The starting design is a 64-residue minibinder that rests two helices and their connecting loop against a putative DNA methylase from the Terrabacteria group.

Starting binder: QNFRHLILKISRAPRRRGVRFVEEDFASIFRILLDDQGSENKDELLAEAMRVAREILAEDRAAQ

Target: MTPAEAFLWQKLRGSRLGWFHFRRQQIIDGFIADFYCQAAGLVVELDGAVHDERKGYDAERDAIIAAHGLRILRFPNSRIESEVGTVLAEILAAAREATADP

Here is the predicted structure of the unmutated complex.
């Protein structure tokens, strides 16, 4: 787990953010999601600033996750390190948006 | 004091139409941030942050 992933996990664990329960490294149809909230159908992914060979399959991965009815939020690692407060706000907003429609 | 700047940044962040923050959303975030600091006056800081957040939320409601 990268330093940025570990840092964000400390903020999300224990249902600290709006009582939404997140899991780490959730397997979805053969892909590993960084963070996943089942109640909100929400996947959160952290992206590095440099090229990564795994970037080549983000589009296929996104399509599979979308086919499961899940929403993906992506944040560059630099935002986790410098403005985690607004990252948490965006995650919470997405989770509330996903659960607001009965 | 620094809370006003952060709250304004959070409240102005891009989000889908119709999604609004409530007081509980700010409380949730500020508890996370303040608990990790270990500040002796975190209860006072949280109360001030929530006062500022309530002012901003009232402005947002007036704008709808």
């Amino acid at each position: 787990m990268t330093p940025a992933e570990a840092f964000l996990w400390q903020k999300l664990r224990g249902s600290r953010l709006g009582w939404f329960h997140f899991r780490r490294q959730q397997i979805i149809d053969g892909f590993i999601a960084d963070f996943y909230c089942q109640a909100a159908g929400l996947v959160v992914e952290l992206d590095g600033a440099v090229h990564d060979e795994r970037k080549g399959y983000d589009a296929e991965r996104d399509a599979i996750i979308a086919a499961h009815g899940l929403r993906i939020l992506r944040f560059p690692n630099s935002r986790i390190e410098s403005e985690v407060g607004t990252v948490l706000a965006e995650i919470l907003a997405a989770a509330r948006e996903a659960t607001a429609d009965p | 004091q620094n809370f006003r700047h952060l709250i304004l940044k959070i409240s102005r962040a891009p989000r889908r139409r119709g999604v609004r923050f409530v007081e509980e959303d700010f409380a949730s975030i500020f508890r996370i941030l303040l608990d990790d600091q270990g500040s002796e006056n975190k209860d006072e800081l949280l109360a001030e942050a929530m006062r500022v957040a309530r002012e901003i939320l009232a402005e947002d409601r007036a704008a709808q």

Binder Ile10, Phe21, Ile29 and Ile32 cover a largely nonpolar patch that includes target Leu17, Leu88, Ala89, Leu92 and Ala93. At its edges, binder Asp25 pairs with target Arg96, and binder Asp36 with target Lys11 and Arg16. Every mutation below is in the binder. All structures and binding outcomes are computer predictions, not measurements.

How is binding affected by p.Lys9Ser + p.Asp25Val? Binder Lys9 pairs with target Glu83 and touches Thr86, while binder Asp25 lies against target Leu92 and pairs with Arg96. The predicted effect is strongly negative, and no reliable pose emerges. Removing two salt bridges may explain this, though their shares cannot be separated.

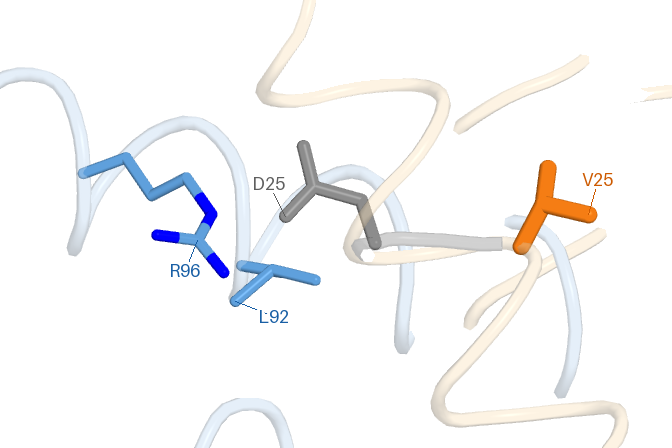
The p.Asp25Val site, overlaid on the earlier pose, with the old side chain gray, the new one orange, and target Leu92 and Arg96 blue. These views use one predicted model apiece and draw its polar contacts as dashes; some don't hold up in repeat predictions, and the text doesn't count them.

Does p.Phe21His + p.Leu33Pro + p.Asp36Ala leave binding better or worse than the running best? The original residues meet target Ala89 and Ala93, Gly85, and Lys11 and Arg16, respectively. Far worse, by prediction, with no dependable placement. Proline probably disturbs the second helix, while the other mutations sacrifice nonpolar surface and a paired charge.

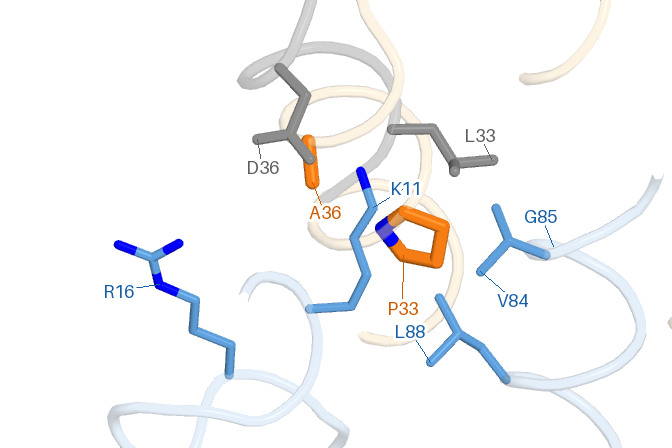
Binder p.Asp36Ala + p.Leu33Pro beside target Lys11, Arg16 and Gly85.

What does p.Val19Met + p.Asp25Ser + p.Ile29Val do to complex formation? Binder Val19 touches target Glu97, Asp25 pairs with target Arg96, and Ile29 covers target Leu88, Ala89 and Leu92. Complex formation is predicted to be disfavoured. The pose is uncertain, but a missing charge and a smaller central side chain are plausible causes.

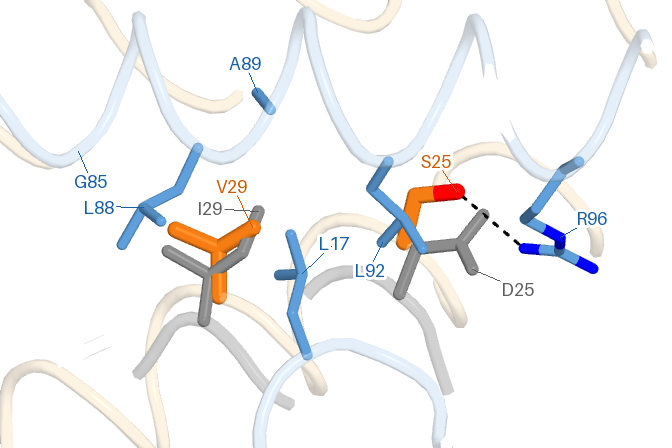
Binder p.Ile29Val + p.Asp25Ser with target Leu88, Ala89, Leu92 and Arg96.

Is the interaction likely to be reinforced by p.Ala13Asn + p.Phe21Ser + p.Asp36Trp? Binder Ala13 grazes target Glu90, Phe21 covers two target alanines, and Asp36 pairs with target Lys11 and Arg16. No, it is predicted to be badly undermined, leaving no credible pose. Losing both the phenyl ring and the acid may remove two anchors.

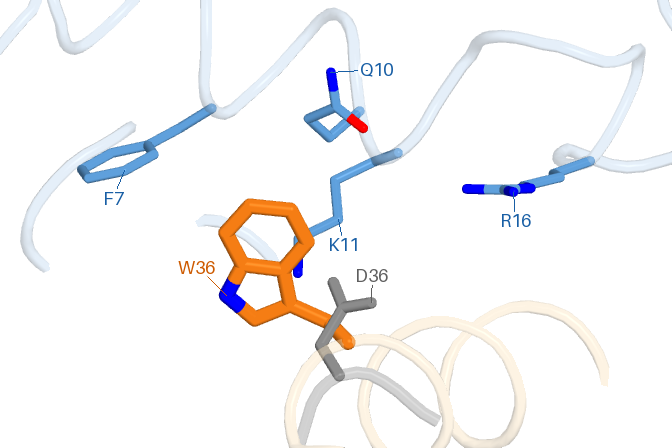
Binder p.Asp36Trp near target Gln10, Lys11 and Arg16.

Is binding lost with p.Arg17Gln, at a first-helix position with no lasting target contact? No, predicted binding is about preserved. Glutamine finds no steady partner either, which may explain why the swap matters little here.

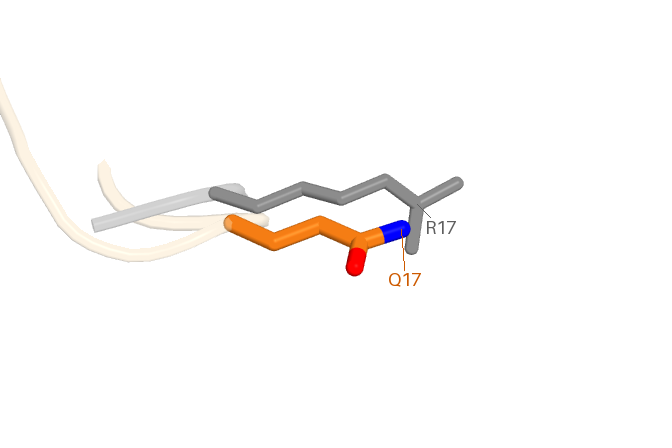
Binder p.Arg17Gln, with the old binder overlaid on the new pose and no target residue near enough to draw.

How is binding affected by p.Arg17Gln + p.Leu34Ile + p.Asn41Val, where none of the original residues steadily touches the target? Positively, in the prediction, and this mutant becomes the running best. Binder Gln17 now hydrogen-bonds to the backbone of target Glu90 and rests against target Ala93, while binder Asp35 gains a salt bridge to target Arg16. Binder Ile34 and Val41 stay off the interface. Since glutamine alone changes little, they may help indirectly by adjusting how the binder sits.

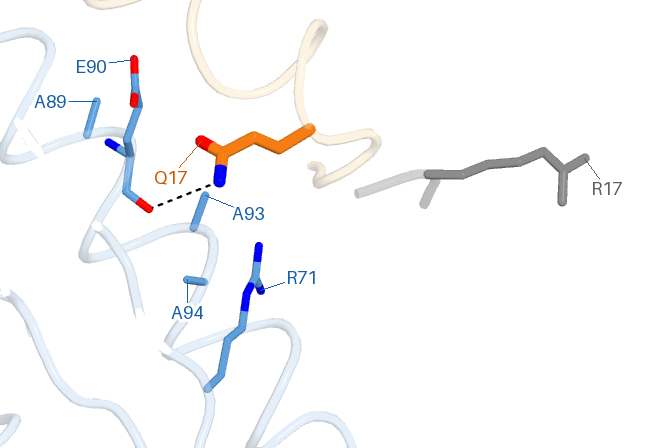
Binder p.Arg17Gln near target Arg71, Glu90 and Ala93, with the old binder overlaid on the new pose.

Is binding better or worse after p.Val22Trp + p.Ile29Val + p.Arg31Glu? Binder Val22 has no steady partner, Ile29 covers target Leu88, Ala89 and Leu92, and Arg31 brushes target Arg16. Predicted binding is far worse. Binder Val29 touches target Gly85 but no longer Leu92, and the other new residues make no lasting contact. Thinner central packing may contribute, as may the lost hydrogen bond from binder Gln17.

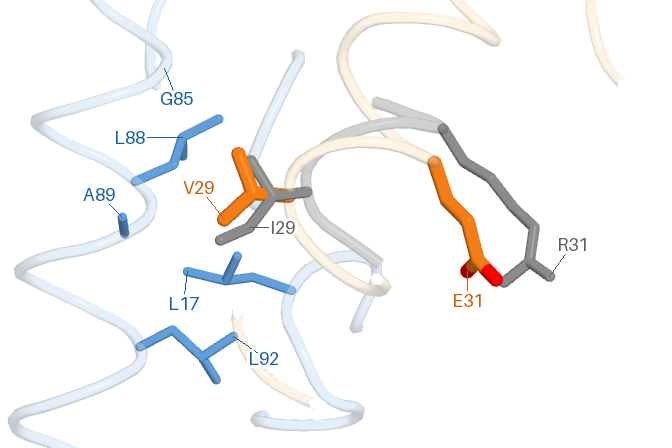
Binder p.Ile29Val + p.Arg31Glu with target Gly85, Leu88, Ala89 and Leu92.

What happens to complex formation with p.Asp35Glu, which lengthens a second-helix acid paired with target Arg16? It is predicted to be favoured, and the mutation joins the running best. Binder Glu35 pairs with both target Lys11 and Arg16, probably because the extra methylene brings both positive groups within reach.

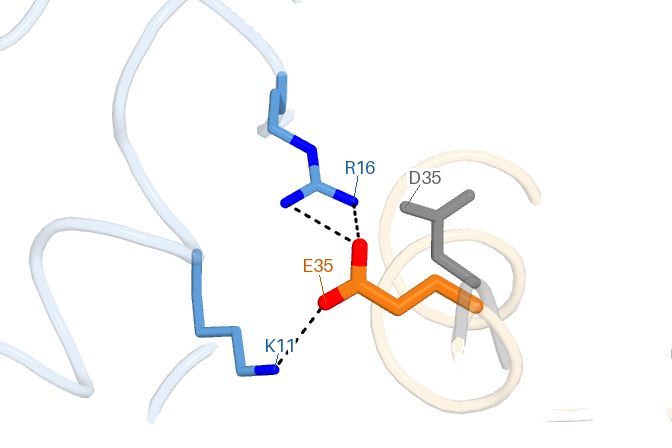
Binder p.Asp35Glu beside target Lys11 and Arg16.

Is the interaction likely to be reinforced by p.Val19Leu + p.Asp25Leu + p.Glu35Asp? Binder Val19 now touches target Ala93, Asp25 pairs with target Arg96, and Glu35 with target Lys11 and Arg16. No, it is expected to be severely undermined, and the pose is unresolved. Leucine cannot replace the salt bridge at position 25, and shortening position 35 presumably gives back the preceding gain.

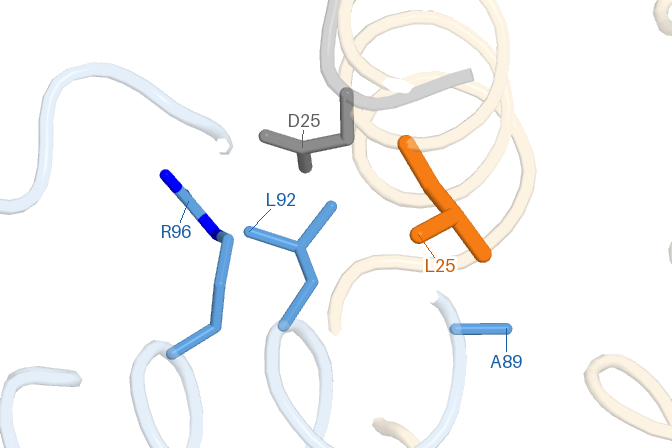
Binder p.Asp25Leu near target Ala89, Leu92 and Arg96.

Is binding lost with p.Asp25Ile alone, replacing the acid that touches target Leu92 and pairs with Arg96? Yes, predicted binding declines sharply. Isoleucine lies against target Ala89, Leu92 and Ala93, the pose shifts, and binder Glu24 takes over the pairing with target Arg96. The aspartate seems to position the binder in a way that nonpolar contact cannot.

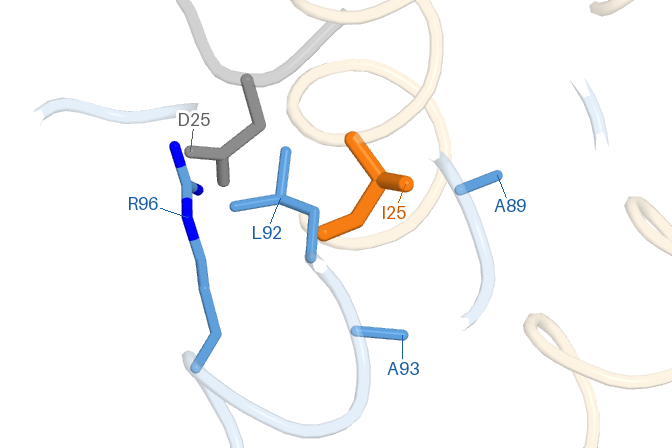
Binder p.Asp25Ile with target Ala89, Leu92, Ala93 and Arg96.

How is binding affected by p.Val19Ile + p.Asp25Glu + p.Glu35Arg? The outgoing residues meet target Ala93, Leu92 and Arg96, and Lys11 and Arg16, respectively. Very negatively, by prediction, with no trustworthy pose. Binder Arg35 may repel the target's positive pair. Glutamate keeps the charge at position 25 but could be too long, although this mutant does not isolate that effect.

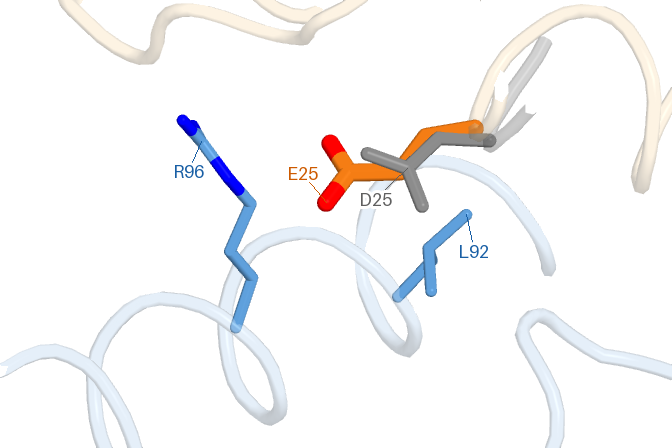
Binder p.Asp25Glu beside target Leu92 and Arg96.

Does p.Pro14Gly + p.Glu40Pro leave binding better or worse? Neither binder Pro14, in the first helix, nor Glu40, in a loop, steadily contacts the target. Predicted binding is better, and both mutations enter the running best. Binder Gly14 grazes target Ala93, while Pro40 has no steady partner. Binder Gln17 adds a hydrogen bond to target Arg71 and contact with Ala94, though binder Glu35 loses its salt bridges. Removing a helical proline may let the helix settle, or the new proline may stiffen the loop.

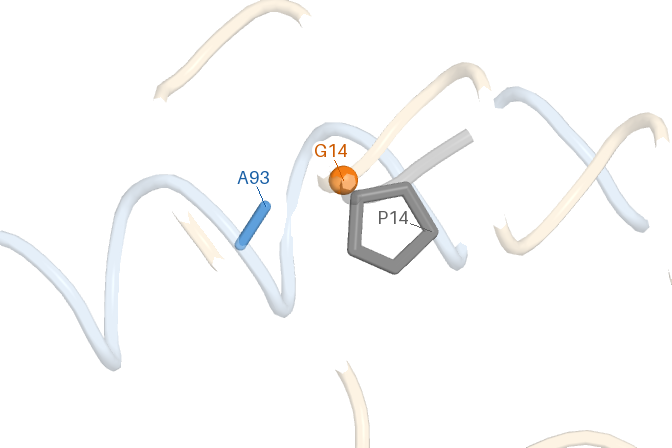
Binder p.Pro14Gly near target Ala93.

How does complex formation fare with p.Ser11His + p.Phe21Leu + p.Lys42Pro? Of the three, only binder Phe21 holds steady contacts, covering target Ala89, Leu92 and Ala93. It is predicted to be strongly disfavoured. Leucine keeps only target Ala93, and binder Gln17 loses its bond to the target backbone. Reduced coverage is a likely cause, though the two mutations outside the interface could also matter.

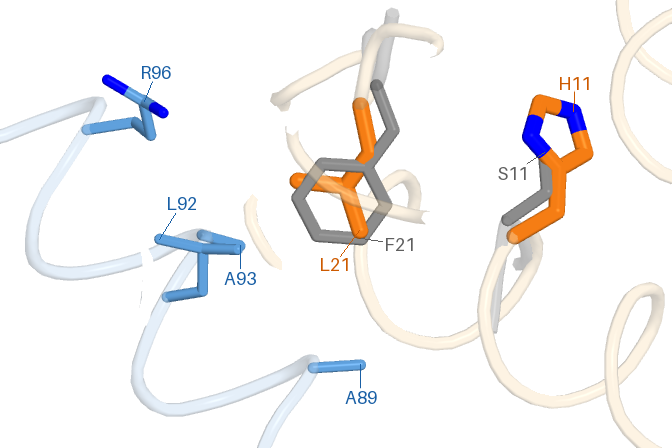
Binder p.Phe21Leu + p.Ser11His with target Ala89, Leu92 and Ala93.

Is the interaction likely to be reinforced by p.Val19Tyr + p.Ile32Phe + p.Glu35Trp? Binder Val19 touches target Ala93 and Glu97; binder Ile32 sits among target Lys11, Arg16, Leu17 and Leu88; binder Glu35 skims target Arg16. No, it is predicted to be greatly undermined. Tyrosine adds target Arg96, but phenylalanine misses target Leu88 and tryptophan finds no partner. Binder Gln17 and Ser28 each lose a bond to the target backbone, suggesting that bulk spoils the fit.

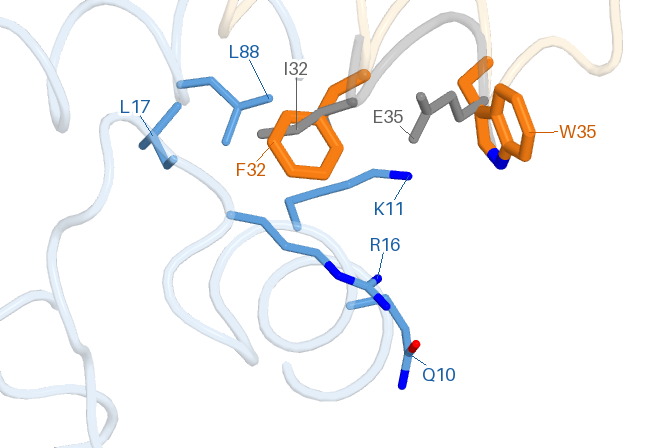
Binder p.Ile32Phe + p.Glu35Trp near target Lys11, Arg16, Leu17 and Leu88.

Is binding lost with p.Gln17Asn + p.Ile29Trp + p.Asp36Trp? Binder Gln17 bonds to target Arg71 and Glu90, Ile29 covers the nonpolar patch, and Asp36 pairs with target Lys11 and Arg16. Yes, modelled binding falls steeply, without a settled pose. Asparagine may be too short, while the tryptophans probably crowd the interface and cost it an acid.

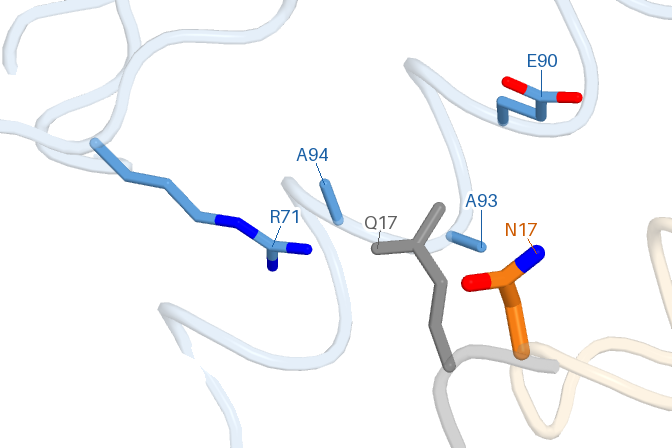
Binder p.Gln17Asn with target Arg71, Glu90, Ala93 and Ala94.

How is binding affected by p.Ile32Trp, at the position nestled among target Lys11, Arg16, Leu17 and Leu88? The predicted effect is strongly negative, and the binder cannot be placed reliably. This lone mutation suggests that the site has too little room for an indole ring.

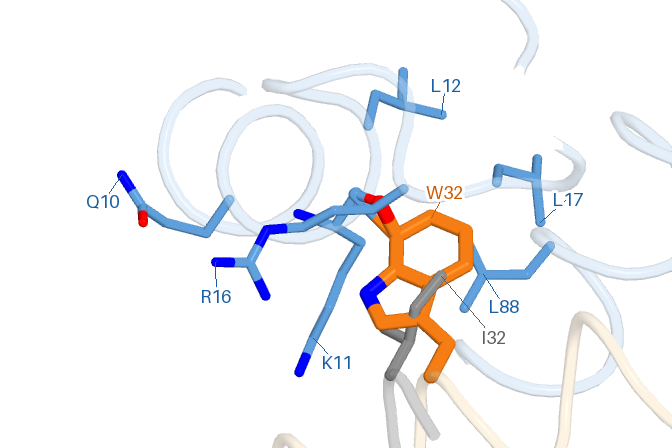
Binder p.Ile32Trp among target Lys11, Arg16, Leu17 and Leu88.

Is binding better or worse with p.Ile29Phe + p.Ile32Trp + p.Glu35Trp? Both isoleucines touch target Leu88 and its surroundings, while the glutamate brushes target Arg16. Far worse, as computed, with no convincing pose. Tryptophan at position 32 could account for this alone, so little can be inferred about the other two.

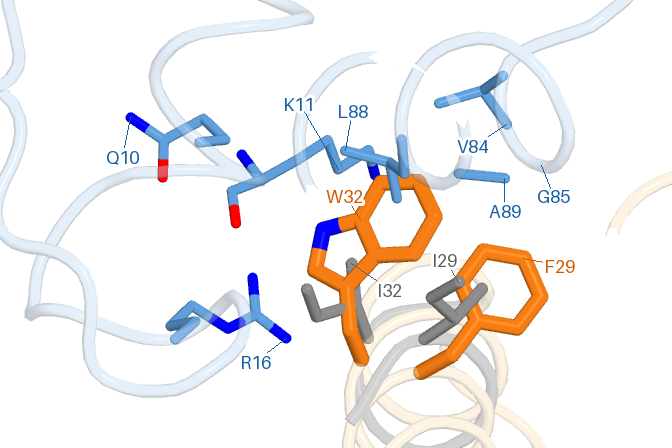
Binder p.Ile32Trp + p.Ile29Phe, overlaid on the earlier pose, near target Lys11, Arg16, Leu88 and Ala89.

What does p.Ile10Leu, at a first-helix position touching target Ala89, do to complex formation? It is predicted to leave it essentially unaffected, and the mutation is not kept. Leucine reaches target Gly85 and Thr86 as well as Ala89, so touching more residues need not help. Either nonpolar shape appears to fit.

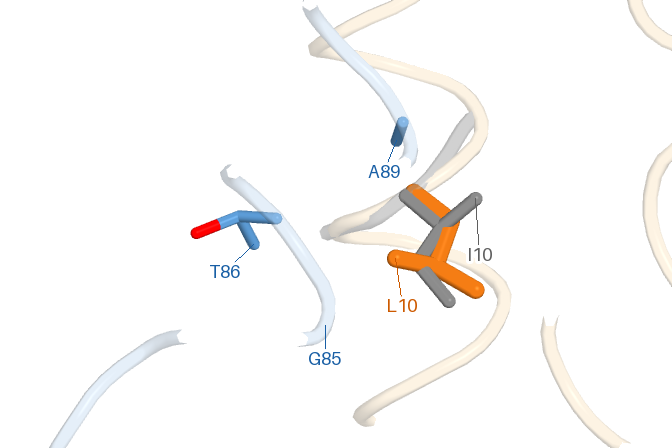
Binder p.Ile10Leu beside target Gly85, Thr86 and Ala89.

Is the interaction likely to be reinforced by p.Arg12Glu + p.Arg15Lys, which replaces first-helix arginines that lack steady target contacts? No, it is predicted to stay much as it is, and the running best stands. Neither replacement engages the target, which probably explains why even a charge reversal is tolerated.

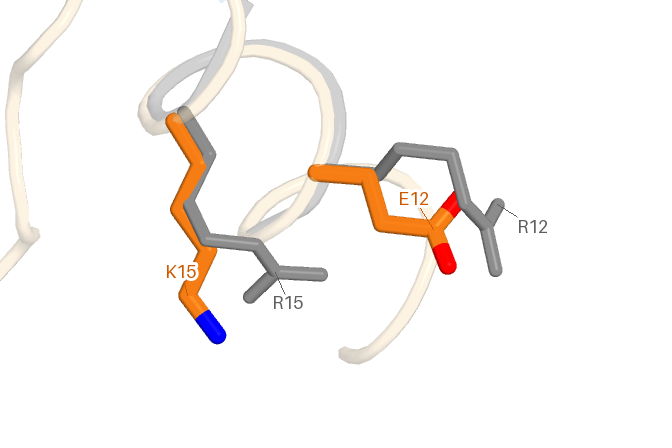
Binder p.Arg12Glu + p.Arg15Lys, with no target residue near enough to draw.

The best design overall carries p.Pro14Gly + p.Arg17Gln + p.Leu34Ile + p.Asp35Glu + p.Glu40Pro + p.Asn41Val. It is predicted to bind far better than the start, with a confidently modelled interface.

Final binder: QNFRHLILKISRAGRRQGVRFVEEDFASIFRILIEDQGSPVKDELLAEAMRVAREILAEDRAAQ

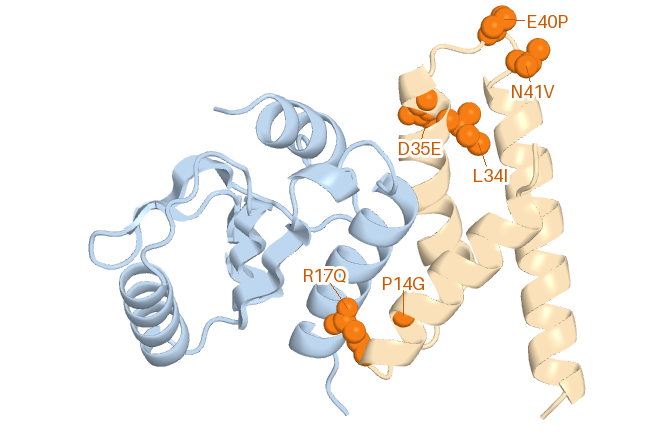
The whole final complex, with the target pale blue, the binder pale orange and the side chains that differ from the start as orange spheres.

Against this target, the predictions favour a closely fitted nonpolar centre: an aromatic ring at binder position 21 over target Ala89, Leu92 and Ala93, isoleucines at 29 and 32 around target Leu88, and isoleucine or leucine at 10. Around it they favour polar partners: binder Asp25 for target Arg96, binder Asp36 for target Lys11 and Arg16, binder Ser28 for the backbone of target Arg16 and Gly18, and binder Gln17 for target Arg71 and the Glu90 backbone. That glutamine engages only alongside changes elsewhere in the binder. Glutamate is preferred to aspartate at 35, although its salt bridges do not persist in the final model.

The clearest things to avoid are a nonpolar replacement for binder Asp25 and tryptophan at 32. Combined mutants also argue, less directly, against resizing position 29, replacing the phenyl ring at 21, removing the acid at 36, or placing proline within the second helix.